Notebook on a nanobody against a bacterial nucleotidyltransferase domain

The target is a nucleotidyltransferase domain-containing protein from Bacillota; the chain used may be only one domain of it. Proteins of this family transfer nucleotide groups onto other molecules.

Target sequence: MNAQTNEIPQQYREDIDKALRILKAEGCTEVYLFGSLAEGRFNEGSDIDLAVKGCPKGKYYKIFGKLLMELNHSVDLIDLDRKNDFVRYIEQEGALLYVQ

The binder is a nanobody of 120 residues, numbered sequentially along the chain.

Starting binder sequence: QVQLQESGGGLVQAGGSLRLSCAASGSNIRVKIMGWYRQAPGKQRELVAHSATYGFTEYADSVKGRFTISRDNAKNTVYLQMNSLKPEDTAVYYCNAIIRRAGGREGEYWGQGTQVTVSS

This is the structural model for those sequences.
């Protein structure tokens, strides 16, 4: 993790490391943070907001469900390879923090 | 306790339409994924459609272009608009959700099922 991610509380960092292992094992090639953790605005109860590229097709719900059930913090997962209004918004605003 | 309440099933002629609803109820809940599965007699339960946060949806190939999933986050309710129904769509339709309760972890919940029967 880079220097900005080292400011994230240890319990969040442990969950992020677990999420990275799951996402890489499922075949996703790029993982990003967005939202409060990526912007340094985190507080108790913040979600871990994750965005990915390069995941195998048809696996989004399996991967998202696995993250939801295995991590201690609540997560959201965005597949950047899909076309929808939120993906266009988040890529345009540049609020993605590359993690691996 | 978290409960899922389905409605909207029934009998319809082939080519017709039905709209299913599923409302999640419970104190201080956050719904992450909601969707529909179906099970016909003698067959395995199969995915019909999912809706997740940020507008992500997924459909089984057999229903693409005919069924539309949508969601009202203020009501924690998911809808399945089923158009151009075929006898092969006859099944019990089950609502499914992954929900986080305040102070808890995510859990998976199922509704009781609603019968959809499509006559020729």
């Amino acid at each position: 993790m880079n220097a900005q991610t080292n400011e994230i509380p240890q319990q969040y960092r442990e969950d992020i490391d677990k999420a990275l292992r799951i996402l890489k094992a499922e075949g996703c090639t790029e993982v990003y943070l967005f939202g409060s953790l990526a912007e340094g605005r985190f507080n108790e109860g913040s979600d871990i907001d994750l965005a990915v590229k390069g995941c195998p097709k048809g696996k989004y719900y399996k991967i998202f469900g696995k993250l939801l059930m295995e991590l201690n913090h609540s997560v959201d997962l965005i597949d950047l390879d899909r076309k929808n209004d939120f993906v266009r918004y988040i890529e345009q605003e540049g609020a993605l923090l590359y993690v691996q | 306790q978290v409960q899922l309440q389905e409605s909207g099933g029934g009998l319809v002629q082939a080519g017709g339409s039905l709209r299913l609803s599923c409302a999640a109820s419970g104190s201080n809940i956050r719904v992450k994924i909601m969707g529909w599965y179906r099970q016909a007699p003698g067959k395995q339960r199969e995915l019909v459609a999912h809706s997740a946060t940020y507008g992500f949806t997924e459909y089984a190939d057999s229903v693409k272009g005919r069924f539309t999933i949508s969601r009202d986050n203020a009501k924690n309710t998911v809808y399945l608009q089923m158009n151009s129904l075929k006898p092969e769509d006859t099944a019990v339709y089950y609502c499914n959700a992954i929900i986080r309760r305040a102070g808890g972890r995510e859990g998976e919940y199922w509704g009781q099922g609603t019968q959809v029967t499509v006559s020729s």

The site centers on a largely greasy helix face: Tyr60, Tyr61, Phe64, Gly65, Leu68 and Met69. Around it lie acidic Asp47, Asp49, Asp76 and Asp79, a polar loop from Asn72 to Ser74, and a far edge with Arg82, Asn84 and Phe86. Structures and rankings alike are computed, not measured. Each step tries mutations on the incumbent, the best design so far, and a better-ranked variant replaces it.

The first step combines R30L, I33F and E58T. In CDR1, Arg30 forms a salt bridge with target Asp47, and Ile33 packs against target Tyr61, Phe64 and Leu68. In CDR2, Glu58 lies on Tyr61. The trio ranks far worse, so the incumbent stays. Leu30 finds no steady partner, Phe33 loses Phe64, and Thr58 still touches Tyr61. Leucine has no charge to offer Asp47, a likely part of the cost, though the three mutations cannot be separated.

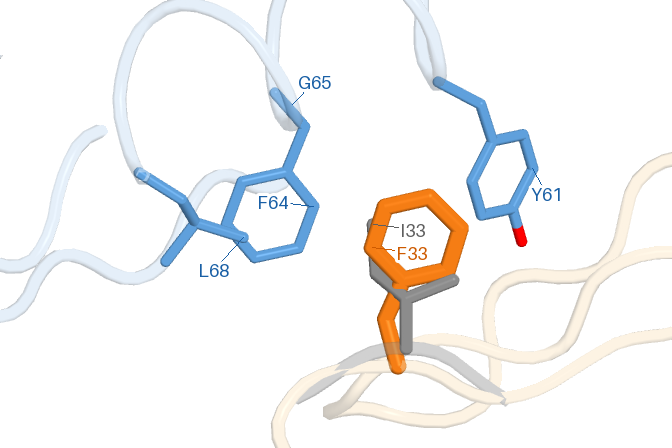
Close-up of I33F, with the old side chain gray, the new one orange, and target Tyr61, Phe64, Gly65 and Leu68 blue. The close-ups each come from a single predicted structure, whose polar contacts are dashed; the text counts only contacts that most of the models share.

Next come Y54Q, G55Y and F56E, all in CDR2. Tyr54 packs on target Phe34, Asp76, Ile78 and Phe86; Gly55 only grazes Asn84; Phe56 covers Tyr60, Ile78, Asp79, Arg82 and Val87. Together the mutations are predicted to weaken binding, and the incumbent stays. Gln54 holds nothing steadily, Tyr55 reaches Phe86, and Glu56 gains a salt bridge with Arg82. That new charge pair probably does not repay the lost aromatic packing.

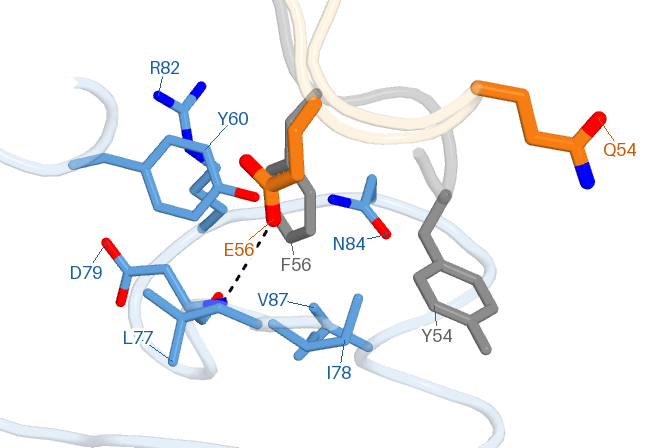
Close-up of Y54Q and F56E near target Tyr60, Leu77, Ile78, Asp79, Arg82, Asn84 and Val87.

This step pairs G55R with I98F. Gly55 still only grazes target Asn84, while Ile98, in CDR3, packs on Leu68 alone. The pair ranks better and becomes the incumbent. Arg55 does no more than glycine did, but Phe98 spreads over target Tyr61, Gly65, Leu68 and Met69. A larger aromatic side chain plausibly suits this greasy helix, though G55R is not ruled out as a contributor.

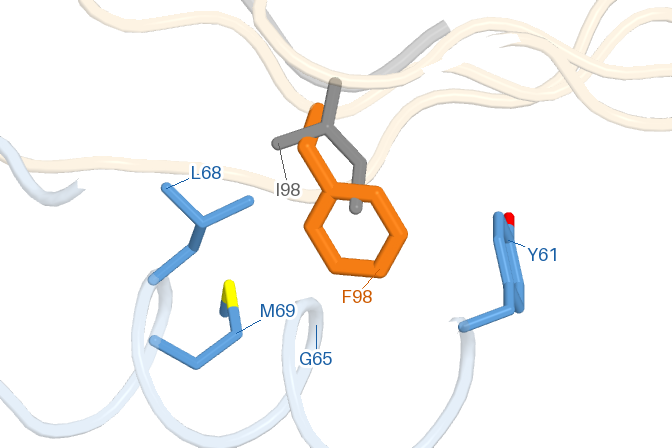
Close-up of I98F beside target Tyr61, Gly65, Leu68 and Met69.

I33L, M34W and T53S follow. Ile33 packs on target Tyr61, Phe64 and Leu68; Met34, next to it in CDR1, has no steady contact; Thr53, in CDR2, hydrogen-bonds to Asp76 and packs on it. The set is predicted to improve binding and is carried forward. Leu33 keeps all three partners, Trp34 grazes Tyr61, and Ser53 keeps the hydrogen bond. Binder Gly35 (through its backbone) and Leu47 also engage Tyr61 now. This firmer hold on Tyr61 may explain the gain, but no single mutation can claim it.

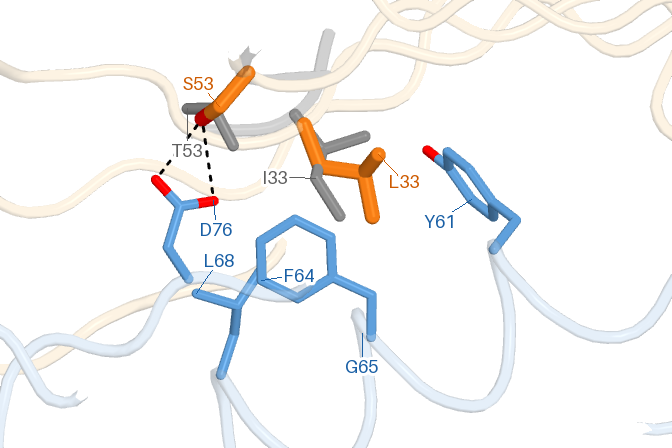
Close-up of I33L and T53S with target Tyr61, Phe64, Gly65, Leu68 and Asp76.

W34M, F98I and E106A are tried together. Trp34 grazes target Tyr61, Phe98 packs on Tyr61, Gly65, Leu68 and Met69, and Glu106, in CDR3, lies on Leu68. The combination ranks worse; the incumbent stays. Met34 touches nothing steadily, Ile98 loses Tyr61, and Ala106 shifts to Met69. Binder Gly35, Tyr37 and Leu47 also let go of Tyr61. Isoleucine is smaller and not aromatic, which may loosen the grip there.

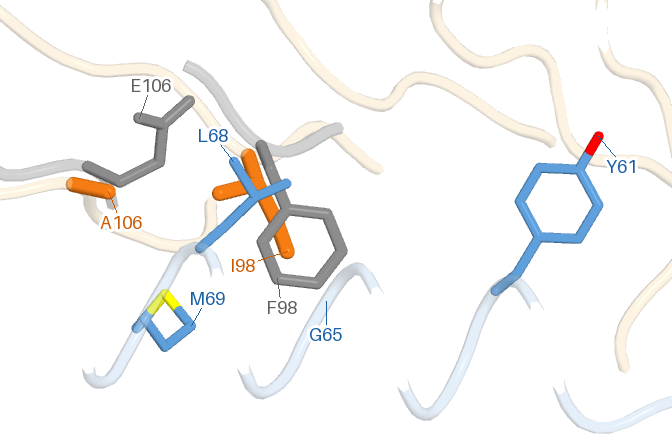
Close-up of F98I and E106A near target Tyr61, Gly65, Leu68 and Met69.

F56Q and T57D change neighbors in CDR2. In the incumbent, Phe56 packs on target Ile78, Arg82, Asn84 and Val87, while Thr57 grazes Arg82. The pair is expected to hurt binding badly, and is dropped. Gln56 merely brushes Tyr60, Asp79, Arg82 and Asn84, and Asp57 comes no closer to Arg82 than threonine did. Ser53 also loses its hydrogen bond to Asp76. Polar glutamine is probably a poor stand-in for a broad greasy ring.

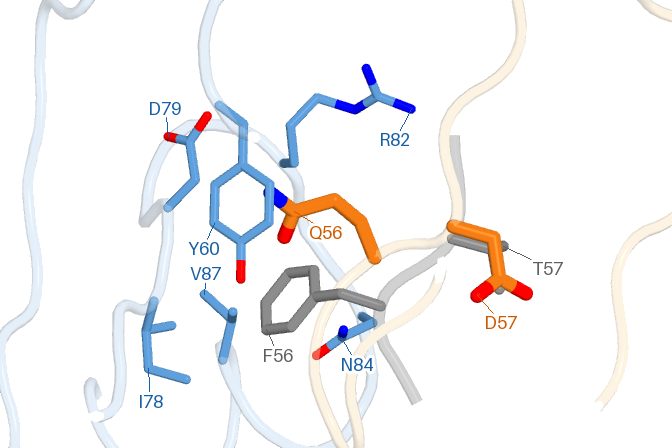
Close-up of F56Q and T57D with target Tyr60, Ile78, Asp79, Arg82, Asn84 and Val87.

Four mutations arrive at once: H50D in CDR2, and G103N, G104V and E106A in CDR3. His50 packs on target Tyr60 and Tyr61, the two glycines have no steady contact, and Glu106 lies on Leu68. The set ranks better and is the new incumbent. Asp50 keeps only Tyr61, Asn103 grazes Asn72, and Val104 touches nothing. Ala106 stays on Leu68 and adds a backbone-to-backbone hydrogen bond with it, while Tyr54 gains a hydrogen bond to Asp49. Removing a charge from beside greasy Leu68 may help, but E106A also sat in a worse-ranked set, so credit stays open.

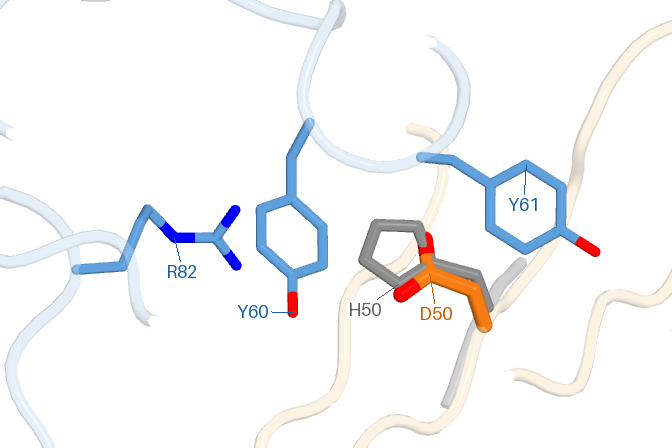
Close-up of H50D near target Tyr60, Tyr61 and Arg82.

D50N, S53G and Y54N all fall in CDR2. Asp50 packs on target Tyr61; Ser53 hydrogen-bonds to Asp76; Tyr54 packs on Phe34, Asp76, Ile78 and Phe86, and hydrogen-bonds to Asp49 and, through its backbone, to Asn84. The trio is predicted to impair binding, so the incumbent holds. Asn50 keeps Tyr61, but Gly53 and Asn54 have no steady contact. Asparagine is likely too small to cover what tyrosine covered.

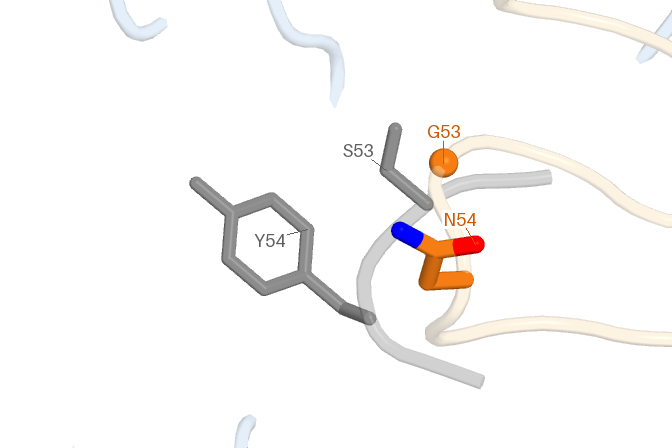
Close-up of S53G and Y54N, with the old binder laid onto the new pose and no target residue near enough to be drawn.

N96Y and R105D both alter CDR3. Asn96 packs on target Tyr61 and hydrogen-bonds to it through both backbone and side chain. Arg105 packs on Met69, Glu70, Leu71 and Asn72, with side-chain hydrogen bonds to Asn72 and the backbone of Glu70, despite sitting close to like-charged Lys18. The variant ranks far worse and is set aside. The model does not place it reliably, so there are no new contacts to interpret. Aspartate is shorter than arginine and opposite in charge, which may matter, but the cause stays unknown.

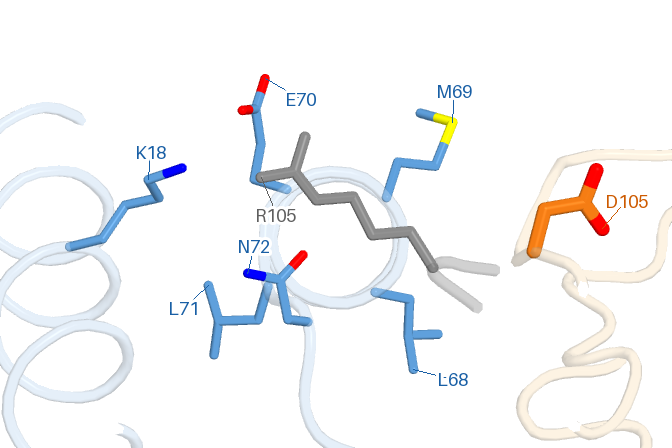
Close-up of R105D, with the variant laid onto the earlier design's pose and target Lys18, Leu68, Met69, Glu70, Leu71 and Asn72 shown.

L33I, W34M and F98I revisit the helix contacts. Leu33 packs on target Tyr61, Phe64 and Leu68; Trp34 grazes Tyr61; Phe98 covers Tyr61, Gly65, Leu68 and Met69. Binding is predicted to weaken greatly, and the incumbent stays. Ile33 keeps every partner, Met34 has none, and Ile98 retains only Gly65 and Leu68. The reduced cover at 98 is a likelier culprit than the swap at 33, though the mutations came together.

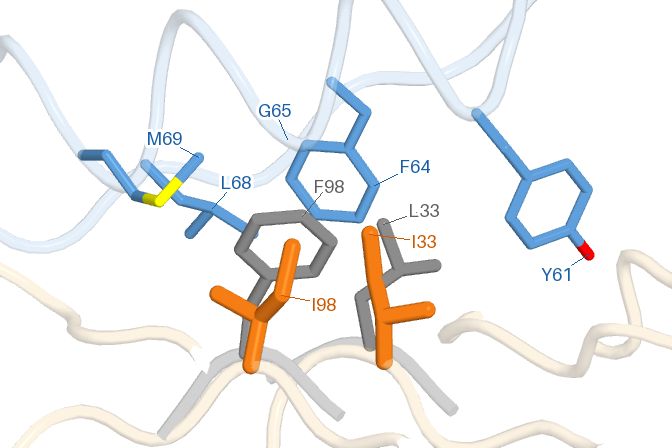
Close-up of L33I and F98I with target Tyr61, Phe64, Gly65, Leu68 and Met69.

W34L, F56D and R105H touch three separate spots. Trp34 grazes target Tyr61, Phe56 packs on Tyr60, Asp79 and Arg82, and Arg105 holds the stretch from Met69 to Asn72. The set ranks worse and is not kept. Leu34 grazes Tyr61 as before. Asp56 gains a salt bridge with Arg82 and a hydrogen bond to Asn84, but no packing. His105 keeps much of its patch, losing Leu71. As with glutamate at 56, charge pairing seems not to make up for the missing ring.

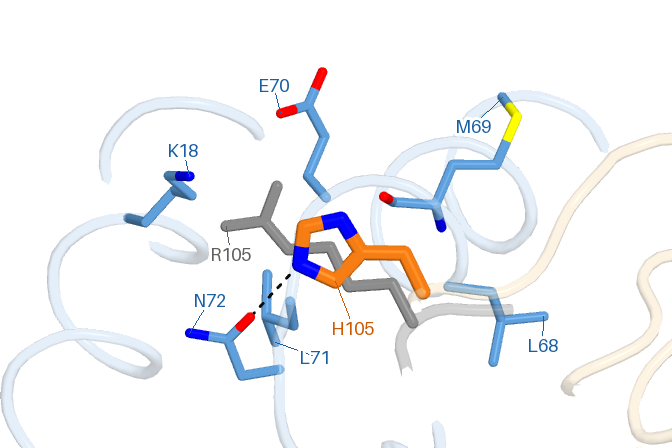
Close-up of R105H near target Lys18, Leu68, Met69, Glu70, Leu71 and Asn72.

N28G, W34M, F98I and E108F are tested next. Asn28, in CDR1, has no steady contact; Trp34 grazes target Tyr61; Phe98 has its four helix partners; Glu108, in CDR3, grazes Met69. The four are expected to hurt binding strongly, and the incumbent remains. Gly28 and Met34 touch nothing steadily, Ile98 keeps only Leu68, and Phe108 still just grazes Met69. An aromatic ring at 108 apparently does not replace the one lost at 98.

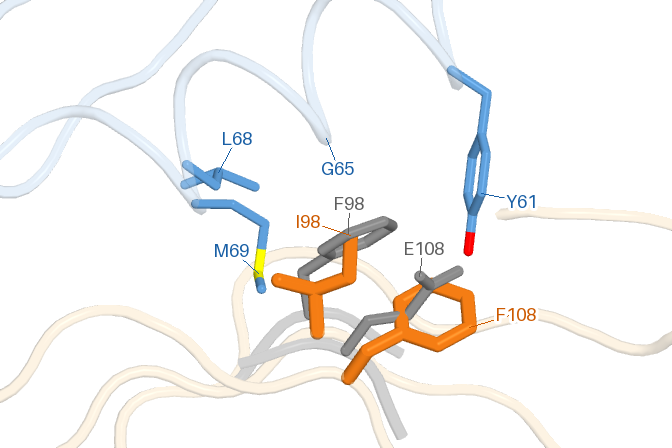
Close-up of F98I and E108F beside target Tyr61, Gly65, Leu68 and Met69.

L33I, D50H and F98G come together. Leu33 packs on target Tyr61, Phe64 and Leu68, Asp50 on Tyr61, and Phe98 on Tyr61, Gly65, Leu68 and Met69. This variant ranks far worse; nothing is carried forward. Ile33 and His50 keep their partners, but Gly98 has none. Binder Gly35, Tyr37 and Leu47 lose Tyr61 too, even with Trp34 in place. Glycine has no side chain to cover the helix, the most plausible cost here.

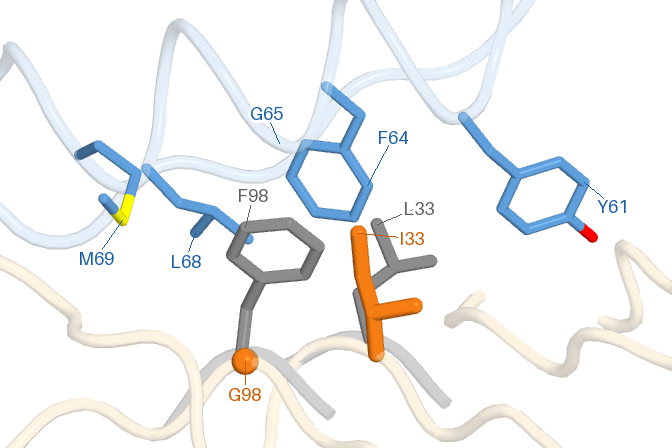
Close-up of L33I and F98G with target Tyr61, Phe64, Gly65, Leu68 and Met69.

R30K and G35D both lie in CDR1. Arg30 forms a salt bridge with target Asp47 and a hydrogen bond to Ser74; Gly35 hydrogen-bonds to Tyr61 through its backbone. The pair is predicted to impair binding severely, and the incumbent stays. Lys30 makes no steady contact despite its positive charge, and Asp35 only grazes Tyr61. Adding a charged side chain where glycine had none may disturb the packing around Tyr61, but the two effects are not separated.

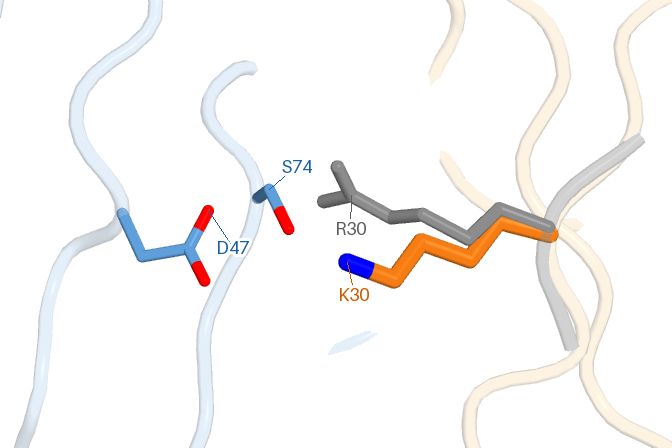
Close-up of R30K near target Asp47 and Ser74.

K32A, W34S, T57Y and F98L make a broader change. Lys32, in CDR1, forms salt bridges with target Asp47 and Asp76, hydrogen-bonds to Ser74 and packs on Leu68. Trp34 grazes Tyr61, Thr57 hydrogen-bonds to Arg82 through its backbone, and Phe98 covers its four helix residues. The set ranks far worse and is rejected. Ala32 keeps only Leu68, Ser34 grazes Tyr61, and Tyr57 grazes Arg82. Leu98 retains all four partners, so the lost positive charge at 32 is the likelier cost.

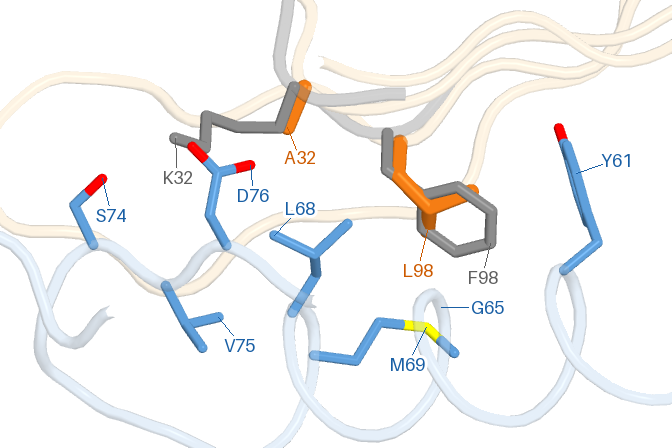
Close-up of K32A and F98L with target Tyr61, Gly65, Leu68, Met69, Ser74, Val75 and Asp76.

L33I, W34M, D50H and R55G leave Phe98 alone. Leu33 packs on target Tyr61, Phe64 and Leu68, Trp34 grazes Tyr61, Asp50 packs on Tyr61, and Arg55 grazes Asn84. The four rank worse together, and the incumbent holds. Ile33, His50 and Gly55 keep the same partners, while Met34 has none. Binder Gly35, Tyr37 and Leu47 lose Tyr61, a possible reason, though no one mutation is isolated.

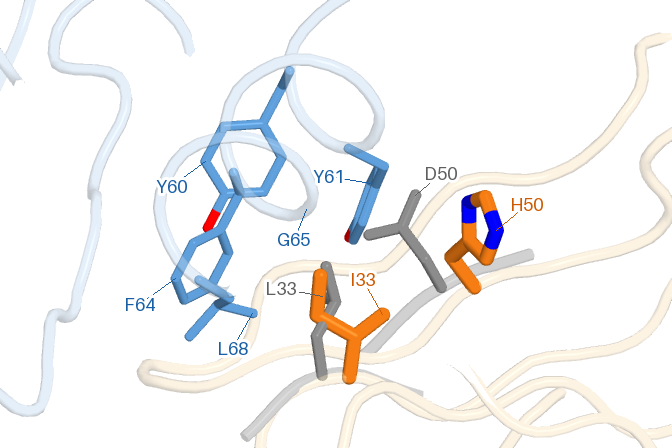
Close-up of L33I and D50H near target Tyr60, Tyr61, Phe64, Gly65 and Leu68.

D50H, Y54R and F98V are combined. Asp50 packs on target Tyr61; Tyr54 packs on Phe34, Asp76, Ile78 and Phe86 and hydrogen-bonds to Asp49; Phe98 covers its four helix partners. Binding is predicted to weaken greatly, so the incumbent is unchanged. His50 keeps Tyr61. Arg54 gains a salt bridge with Asp76 but loses Phe34 and Asp49, while Lys32 loses its own salt bridge with Asp76. Val98 touches only Leu68, and its smaller size probably contributes.

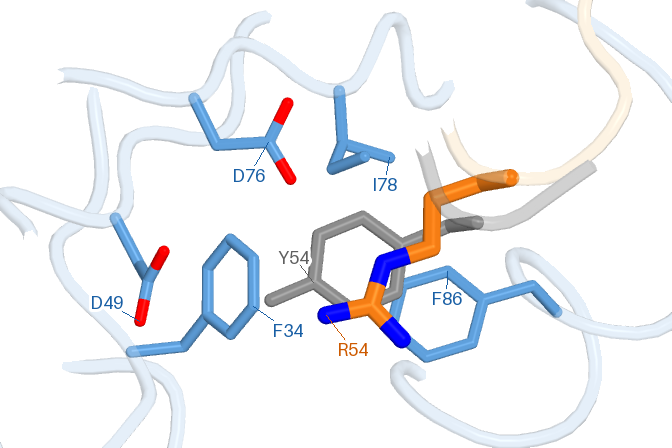
Close-up of Y54R with target Phe34, Asp49, Asp76, Ile78 and Phe86.

R55H, F98I and R105K are tried on the same incumbent. Arg55 grazes target Asn84, Phe98 covers Tyr61, Gly65, Leu68 and Met69, and Arg105 holds Met69 through Asn72. The trio ranks far worse and is dropped. His55 actually gains packing on Phe86 and a backbone hydrogen bond to Asn84. Ile98 loses Tyr61; Lys105 loses Met69 and its hydrogen bond to Asn72. Smaller side chains at 98 and 105 may cover too little.

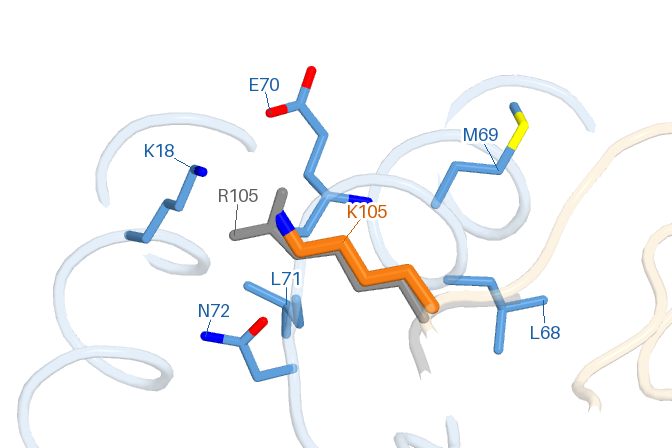
Close-up of R105K near target Lys18, Leu68, Met69, Glu70, Leu71 and Asn72.

The best design is therefore the one carrying I33L, M34W, H50D, T53S, G55R, I98F, G103N, G104V and E106A. It ranks far better than the start, and its modelled interface is confident, though whether it really binds is unknown.

Final binder sequence: QVQLQESGGGLVQAGGSLRLSCAASGSNIRVKLWGWYRQAPGKQRELVADSASYRFTEYADSVKGRFTISRDNAKNTVYLQMNSLKPEDTAVYYCNAFIRRANVRAGEYWGQGTQVTVSS

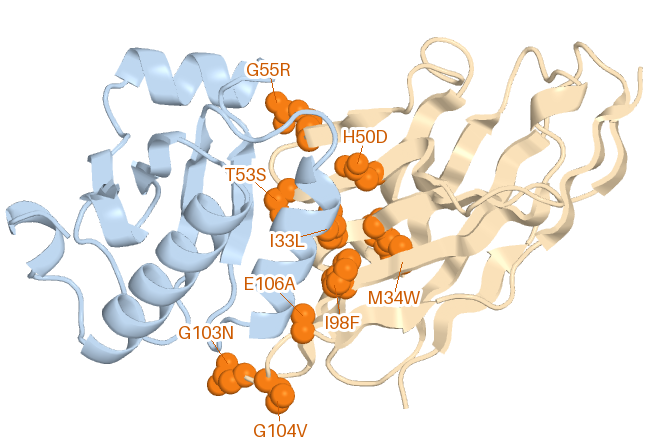
The whole final complex, target pale blue and binder pale orange, with side chains that differ from the start as orange spheres.

For this target, the predictions favor a greasy center with charged and polar edges. At 98, they favor phenylalanine over the helix; isoleucine, valine, leucine and glycine all sit in worse-ranked sets, though leucine keeps the same contacts. At 33, leucine and isoleucine touch the same residues, so the choice between them is unsettled. Tryptophan at 34 appears in a winning set, and its replacements only in losing ones, but never alone.

Along the acidic edge, arginine at 30 and lysine at 32 suit target Asp47 and Asp76, and a small hydroxyl side chain at 53 can hydrogen-bond to Asp76. At 54 and 56, tyrosine and phenylalanine are favored; the polar or charged replacements tried all rank worse in company, even when they gain salt bridges. Arginine at 105 does best against Met69 to Asn72, despite nearby Lys18. Asparagine at 96 and glycine at 35 serve Tyr61 and look best left alone.

Less is certain at 50, 55, 103, 104 and 106, where the favored residues arrived with other mutations. What to avoid, on these predictions, is shrinking the aromatic side chains, trading them for charge, or removing the positive charges that face the target's aspartates.